# Substitutions in a nanobody against a TorD family chaperone

The starting design was a 120-residue nanobody modelled against a bacterial molecular chaperone of the TorD family. Its framework rested on a target loop, its CDRs covered the helix that follows, and CDR3 reached across to a second helical stretch. All structures and binding effects here are computed estimates, and confirming them would take experiments.

Target sequence: MVNEQTLNLLSAAAEWRLISLLLACPRGDWRPQIAALADEVRDEPLRRAAAAMALEASEGLYHTTFGPGGPAAPREVSHREYVVPGQSLAELLAYYEVFAFHSAIDEPPDHVAVEVDFMAYLCVKQAYAVSRGDQEQSDVAADAARRFVDDHLASIAEPLAKSLAGSGIAYLRLAADSLLRRVGPPRYVVPATGSALPVLLPDESSFACDAAIADDRLPGKPSR

Starting nanobody: EVQLLESGGGEVQPGGSLRLSCAASGFTISFSVMSWYRQAPGKQREWVSVILPSGRTSYAESVKGRFTISRDNAKNTLYLQMSSLRAEDTAVYYCARLQLSGDGTKSDSWGQGTLVTVKP

Computed backbone of the complex, before any changes:
Amino acid sequence: MVNEQTLNLLSAAAEWRLISLLLACPRGDWRPQIAALADEVRDEPLRRAAAAMALEASEGLYHTTFGPGGPAAPREVSHREYVVPGQSLAELLAYYEVFAFHSAIDEPPDHVAVEVDFMAYLCVKQAYAVSRGDQEQSDVAADAARRFVDDHLASIAEPLAKSLAGSGIAYLRLAADSLLRRVGPPRYVVPATGSALPVLLPDESSFACDAAIADDRLPGKPSR
Amino acid sequence: EVQLLESGGGEVQPGGSLRLSCAASGFTISFSVMSWYRQAPGKQREWVSVILPSGRTSYAESVKGRFTISRDNAKNTLYLQMSSLRAEDTAVYYCARLQLSGDGTKSDSWGQGTLVTVKP
Repeated sequence: MVNEQTLNLLSAAAEWRLISLLLACPRGDWRPQIAALADEVRDEPLRRAAAAMALEASEGLYHTTFGPGGPAAPREVSHREYVVPGQSLAELLAYYEVFAFHSAIDEPPDHVAVEVDFMAYLCVKQAYAVSRGDQEQSDVAADAARRFVDDHLASIAEPLAKSLAGSGIAYLRLAADSLLRRVGPPRYVVPATGSALPVLLPDESSFACDAAIADDRLPGKPSR
Repeated sequence: EVQLLESGGGEVQPGGSLRLSCAASGFTISFSVMSWYRQAPGKQREWVSVILPSGRTSYAESVKGRFTISRDNAKNTLYLQMSSLRAEDTAVYYCARLQLSGDGTKSDSWGQGTLVTVKP
């Protein structure tokens, strides 16, 4: 028996999945998949993004935008100011392990499309738990989703939207804006007076955004 | 209660090999996400490798093909086999544990580190 909460969670999953595909490299048979998801989604900005993608997108445009020298960085590691660079990657792998998530997107674990696809996956897990009458399991998955946003996805959303605002690529701007509306700004505050790189420690942040394990680093920083 | 003790560091020539150990107590390593990190003089700490409860592994690009992470569950010990060592690998190496609960709650633990020096 399908209830209203289950349908709302599945609708949210479709929105997350659409944002993921809009921000992923358009490989393979993406046009029918984007069109089908747009038909399921009521959010007007996302429907406009899907329509714009059908007109604008190509692998070449994607690589020019997100590749070396492009205006936008699609990976979390490019936006982290944590003390221990790379710890975000280990945490992401741990999240994916705990929930048995296996991304179909051929990108590193900290790519924005992969992280957003995980949000869609968690919405489906919540819907399944509710449909079985297991509200406790659904609440556990919802808590994990909120913490995943706070710990990881929020570090990408605002910088990505700012970078893409000036790009002139409508579907990417709309997708990034839609992501930012759902996720919000970074959860840490960088000290305004710092003449040195910010170093965030858990109990010492007063102006820090998300305090975890990333820091702006040398250009050759290790990553996957 | 949770303790991580690294050992096996030392001096080695370029191209040489070392095996680092991390003896764990107060928890079972096979149920945790276990990682190696390193910090070179004057640099920030960086991630090296991770082994997941499933046994899956991942490596930083700078060490792929040269380093191997493994564990011995009976001894509750994590290992890092390092080969083809370069001067750039000189660092204090740290063992780390990440416990992630199903609701996303995190707990981190760190060892005190063991020094690896690669010199001519």

Numbering is sequential along each chain and follows no antibody scheme. Binder Tyr37, Arg45 and Trp47 lay against target residues Val84 to Gln87, while CDR2 gathered around target Glu97. In CDR3, Asp103 formed a salt bridge with target Arg147, and Lys106 paired with target Glu91 and Asp151. Each step was compared with the parent sequence, meaning the best design up to that point.

## Step 1: Val50Ile and Leu98Ile

Val50Ile in CDR2 and Leu98Ile in CDR3 made predicted binding much weaker. Val50 had only grazed target Leu93, while Leu98 had packed against target Glu91. The variant could not be placed reliably, so its contacts are unknown. Isoleucine branches closer to the backbone than leucine and may have fitted poorly at 98, but either substitution could have been responsible.

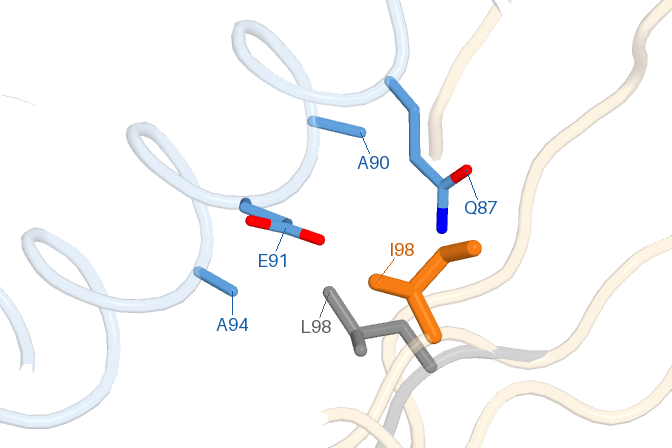
Leu98Ile, laid onto the parent's pose near target Glu91 and Ala94, with the old side chain gray, the new one orange and target residues blue. Only one of the repeated predictions is pictured each time, with dashes for its possible hydrogen bonds; the discussion ignores those that don't recur across predictions.

## Step 2: Asp103Ile and Asp108Ser

With Asp103Ile and Asp108Ser in CDR3, the design ranked far lower. Besides its salt bridge, Asp103 had made backbone hydrogen bonds with target Ala144 and Arg147, and Asp108 had hydrogen-bonded to target Gln87. No dependable pose emerged. Both aspartates had sat near target acids, Asp143 and Glu91 respectively, but the loss of their polar partnerships plausibly outweighed any relief from repulsion.

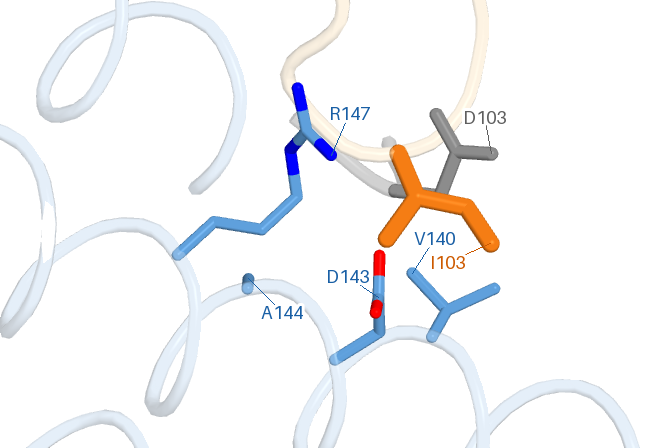
Asp103Ile beside target Asp143, Ala144 and Arg147.

## Step 3: Ser101Asn and Gly104Leu

Predicted binding was much weaker after Ser101Asn and Gly104Leu. In the parent, Ser101 had brushed target Val98, and Gly104 had lightly touched target Tyr95, Ala144 and Arg147. The new placement was uncertain. Glycine allows tight turns and close approach, so leucine may have distorted CDR3, although it was not tested alone.

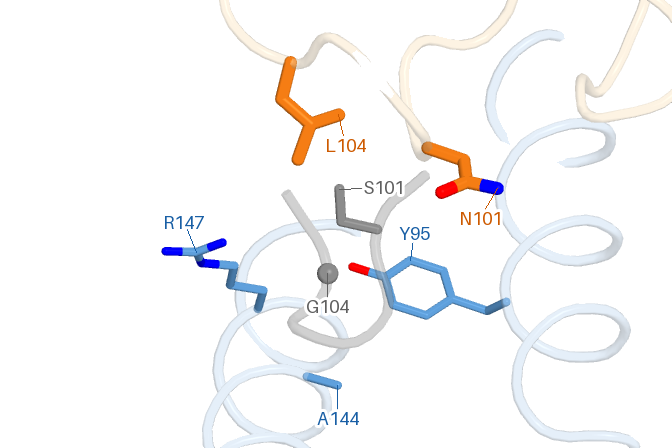
Gly104Leu and Ser101Asn, laid onto the parent's pose near target Tyr95, Ala144 and Arg147.

## Step 4: Asp103Tyr and Thr105Tyr

The pair Asp103Tyr and Thr105Tyr ranked far below the parent sequence. Both original residues had held target Arg147, one through a salt bridge and the other through a hydrogen bond. Two neutral rings removed the charge and may have crowded the loop, but there was no trustworthy pose to check.

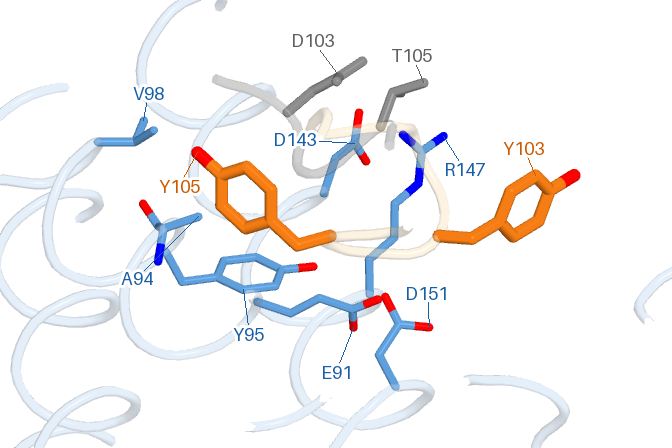
Asp103Tyr and Thr105Tyr, laid onto the parent's pose near target Tyr95, Asp143, Arg147 and Asp151.

## Step 5: Asp103Ser

On its own, Asp103Ser gave much weaker predicted binding. Serine is small and polar, so crowding was an unlikely cause. Although the variant had no reliable pose, this isolated position 103 and suggested that the carboxylate facing target Arg147 mattered.

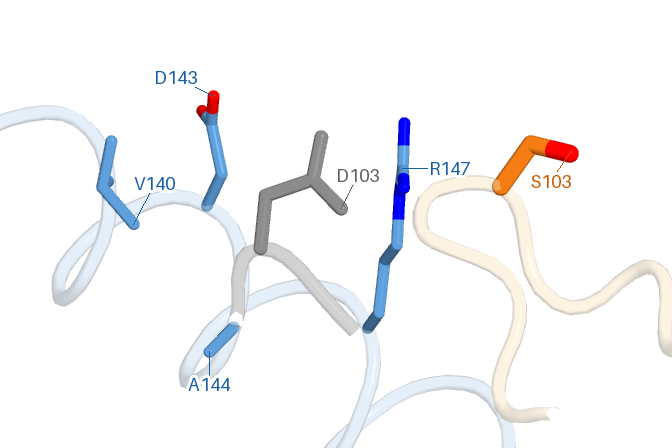
Asp103Ser, laid onto the parent's pose beside target Asp143 and Arg147.

## Step 6: Ser54Thr and Gly104Asp

Combining Ser54Thr with Gly104Asp sent the design far lower in the ranking. Ser54 in CDR2 had made two hydrogen bonds with target Glu97, and the variant's contacts could not be assigned. Threonine keeps the hydroxyl but adds a methyl group, while aspartate gave position 104 bulk and charge. A need for glycine would fit step 3 too, but neither step isolated it.

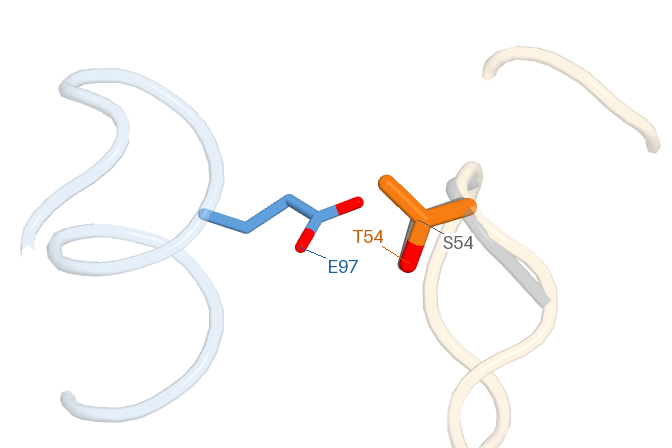
Ser54Thr, laid onto the parent's pose beside target Glu97.

## Step 7: Val33Ser and Ser58Ala

Val33Ser in CDR1 and Ser58Ala in CDR2 made predicted binding much stronger. Val33 had packed against target Ala94, which Ser33 only grazed, and position 58 stayed in marginal contact with target Leu93. The pose shifted, and binder Trp47 lost its packing against target Leu89.

These contacts do not explain the gain, though a smaller residue at 33 may have let the binder settle differently against the helix. Both substitutions were carried forward.

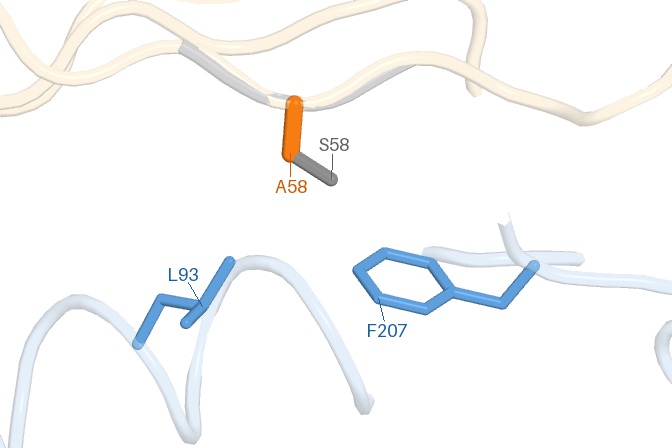
Ser58Ala near target Leu93 and Phe207, with the old binder laid onto the new pose.

## Step 8: Leu100Ile

Leu100Ile ranked higher and joined the parent sequence. Leucine in this CDR3 position had lain against target Ala94, Tyr95 and Val98, and isoleucine kept the first two as the pose moved. Since no packing partner was gained, its branched shape may simply have suited this hydrophobic patch or steadied the loop.

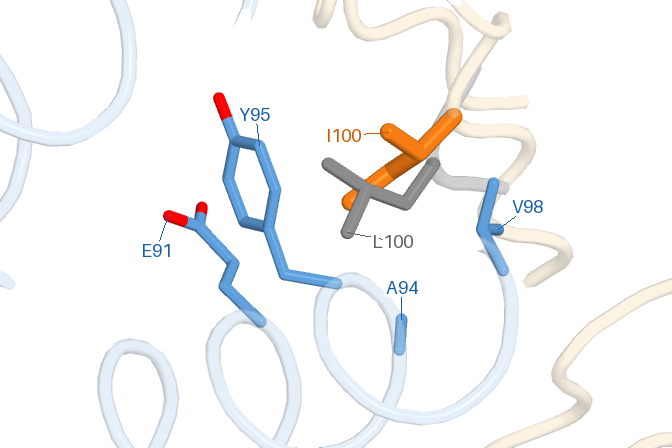
Leu100Ile near target Ala94, Tyr95 and Val98.

## Step 9: Gly102Ser and Asp108Tyr

Predicted binding grew stronger with Gly102Ser and Asp108Tyr, and both were kept. By then Asp108 had no steady target contact, whereas Tyr108 packed against and hydrogen-bonded to both target Gln87 and Glu91. Ser102, like the glycine, only skimmed target Phe99, Val140 and Ala144. In the adjusted pose, binder Lys106 gained packing against target Asp151.

The tyrosine looked the likelier contributor, since it replaced an acid near Glu91 with a ring and a hydroxyl, but the pair was not separated.

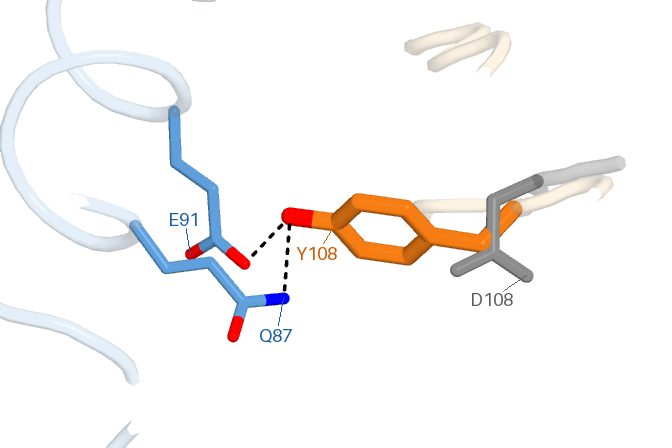
Asp108Tyr beside target Gln87 and Glu91.

## Step 10: Leu52Arg and Asp103Glu

The variant carrying Leu52Arg and Asp103Glu ranked far lower. Arg52 still lay against target Leu93 and Glu97. Glu103 kept the backbone hydrogen bonds and reached target Val140, but lost the salt bridge to Arg147, and the shifted pose cost binder Glu46 its contact with target Pro85. Glutamate's extra carbon may have misplaced the charge, though arginine beside hydrophobic Leu93 could also have hurt.

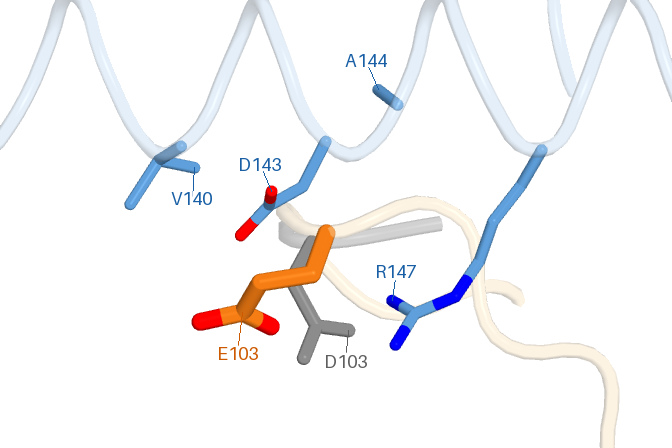
Asp103Glu near target Val140 and Arg147, with the old binder laid onto the new pose.

## Step 11: Pro53His and Leu98Val

Pro53His with Leu98Val weakened predicted binding. His53 rested on target Glu97 as proline had. Leu98 had packed against target Glu91 and Ala94, but the shorter valine scarcely reached Ala94. As the binder moved, Ile100 picked up target Val98 and Lys106 lost its packing against target Asp151. Reduced reach at 98 was a plausible cause, though not an isolated one.

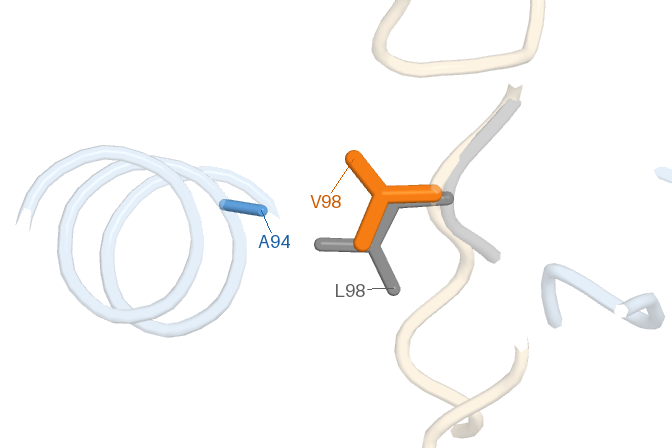
Leu98Val near target Ala94, with the old binder laid onto the new pose.

## Step 12: Thr105Glu

Thr105Glu left predicted binding about the same and was not kept. In this parent, Thr105 only brushed target Arg147, and glutamate did likewise despite a shift in pose. Putting an acid near the arginine did not by itself produce a salt bridge.

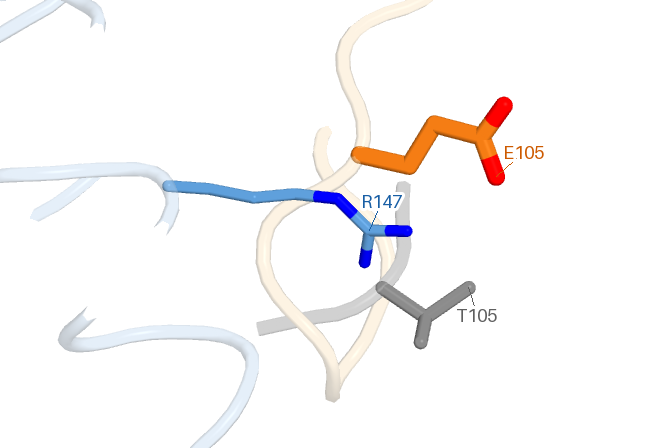
Thr105Glu beside target Arg147.

## Step 13: Asp103Tyr and Tyr108His

Together, Asp103Tyr and Tyr108His ranked lower. In a shifted pose, Tyr103 lay against target Asp139, Val140 and Asp143 and kept the backbone hydrogen bond to Arg147, but lost the salt bridge and the bond to Ala144. His108 retained hydrogen bonds to target Gln87 and Glu91 without tyrosine's packing. The losses at either position could have accounted for the drop.

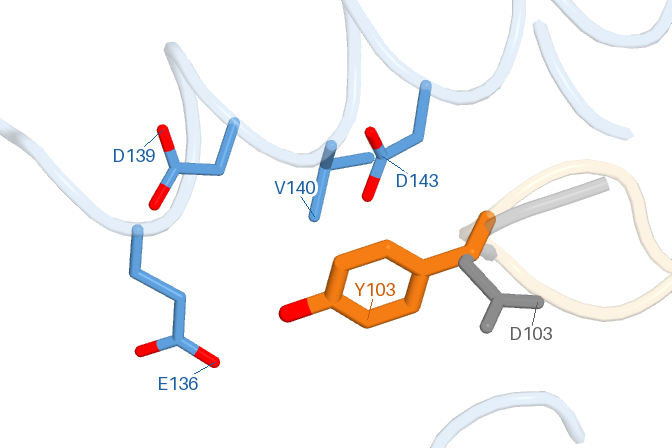
Asp103Tyr near target Asp139, Val140 and Asp143, with the old binder laid onto the new pose.

## Step 14: Leu52Trp and Asp103Glu

Much weaker predicted binding followed Leu52Trp and Asp103Glu. No convincing pose was found. Tryptophan may have been too large for leucine's place against target Leu93 and Glu97, and glutamate may again have missed the salt bridge to target Arg147.

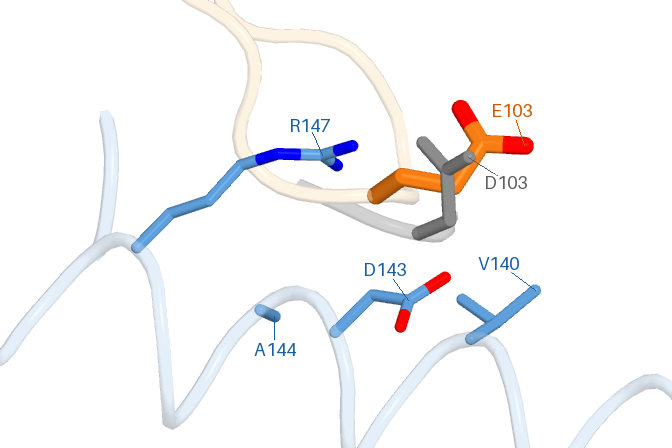
Asp103Glu beside target Val140, Asp143, Ala144 and Arg147.

## Step 15: Leu98Tyr and Thr105Trp

Leu98Tyr plus Thr105Trp ranked far lower than the parent sequence. Tyr98 still met target Glu91 and Ala94, and Trp105 gained packing against target Arg147. However, the pose moved, and binder Lys106 no longer packed against target Glu91 or Asp151. The larger rings may have displaced this neighbor.

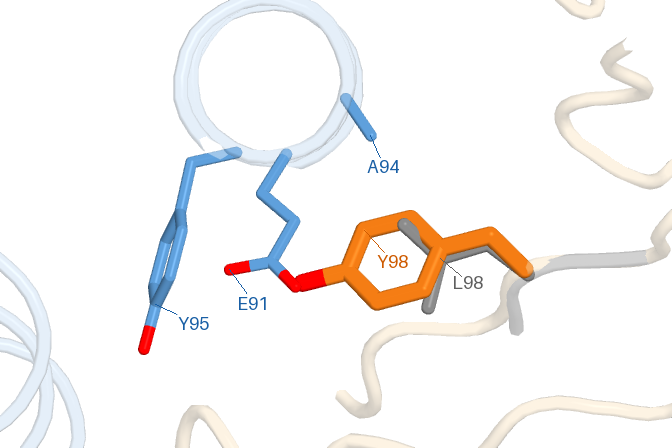
Leu98Tyr near target Glu91, Ala94 and Tyr95, with the old binder laid onto the new pose.

## The final design and what the predictions favor

The best design came from step 9. It carried Val33Ser, Ser58Ala, Leu100Ile, Gly102Ser and Asp108Tyr, had a confidently modelled interface, and ranked far higher than the start.

Final nanobody: EVQLLESGGGEVQPGGSLRLSCAASGFTISFSSMSWYRQAPGKQREWVSVILPSGRTAYAESVKGRFTISRDNAKNTLYLQMSSLRAEDTAVYYCARLQISSDGTKSYSWGQGTLVTVKP

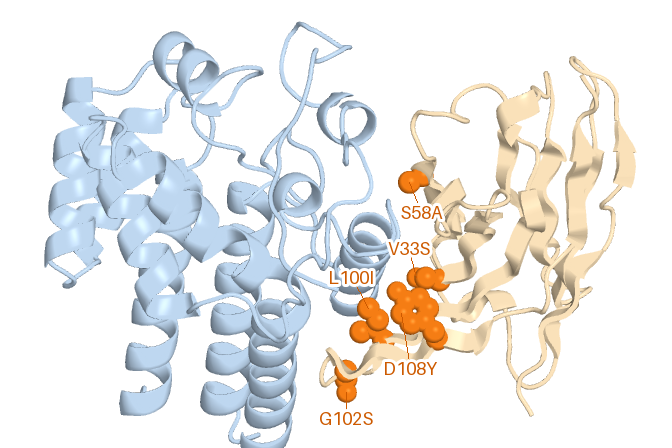
The final complex, with the target pale blue, the binder pale orange and the side chains that differ from the start as orange spheres.

The predictions favor a binder whose framework, including Tyr37, Arg45 and Trp47, covers the target loop at Val84 to Gly86, while its Leu52, Pro53, Ser54 and Arg56 surround target Glu97 with packing, hydrogen bonds and a salt bridge. In CDR3, they favor aliphatic Leu98 and Ile100 around target Ala94, a positive Lys106 between target Glu91 and Asp151, and a tyrosine at 108 that both packs and hydrogen-bonds. The clearest preference is for aspartate at 103, facing target Arg147. Small residues at binder positions 33 and 58 were favored as a pair.

Replacing Asp103 is the main thing to avoid, since every variant that did so ranked lower. Paired substitutions also argue, less firmly, against replacing Gly104, enlarging Leu52 or reshaping Leu98.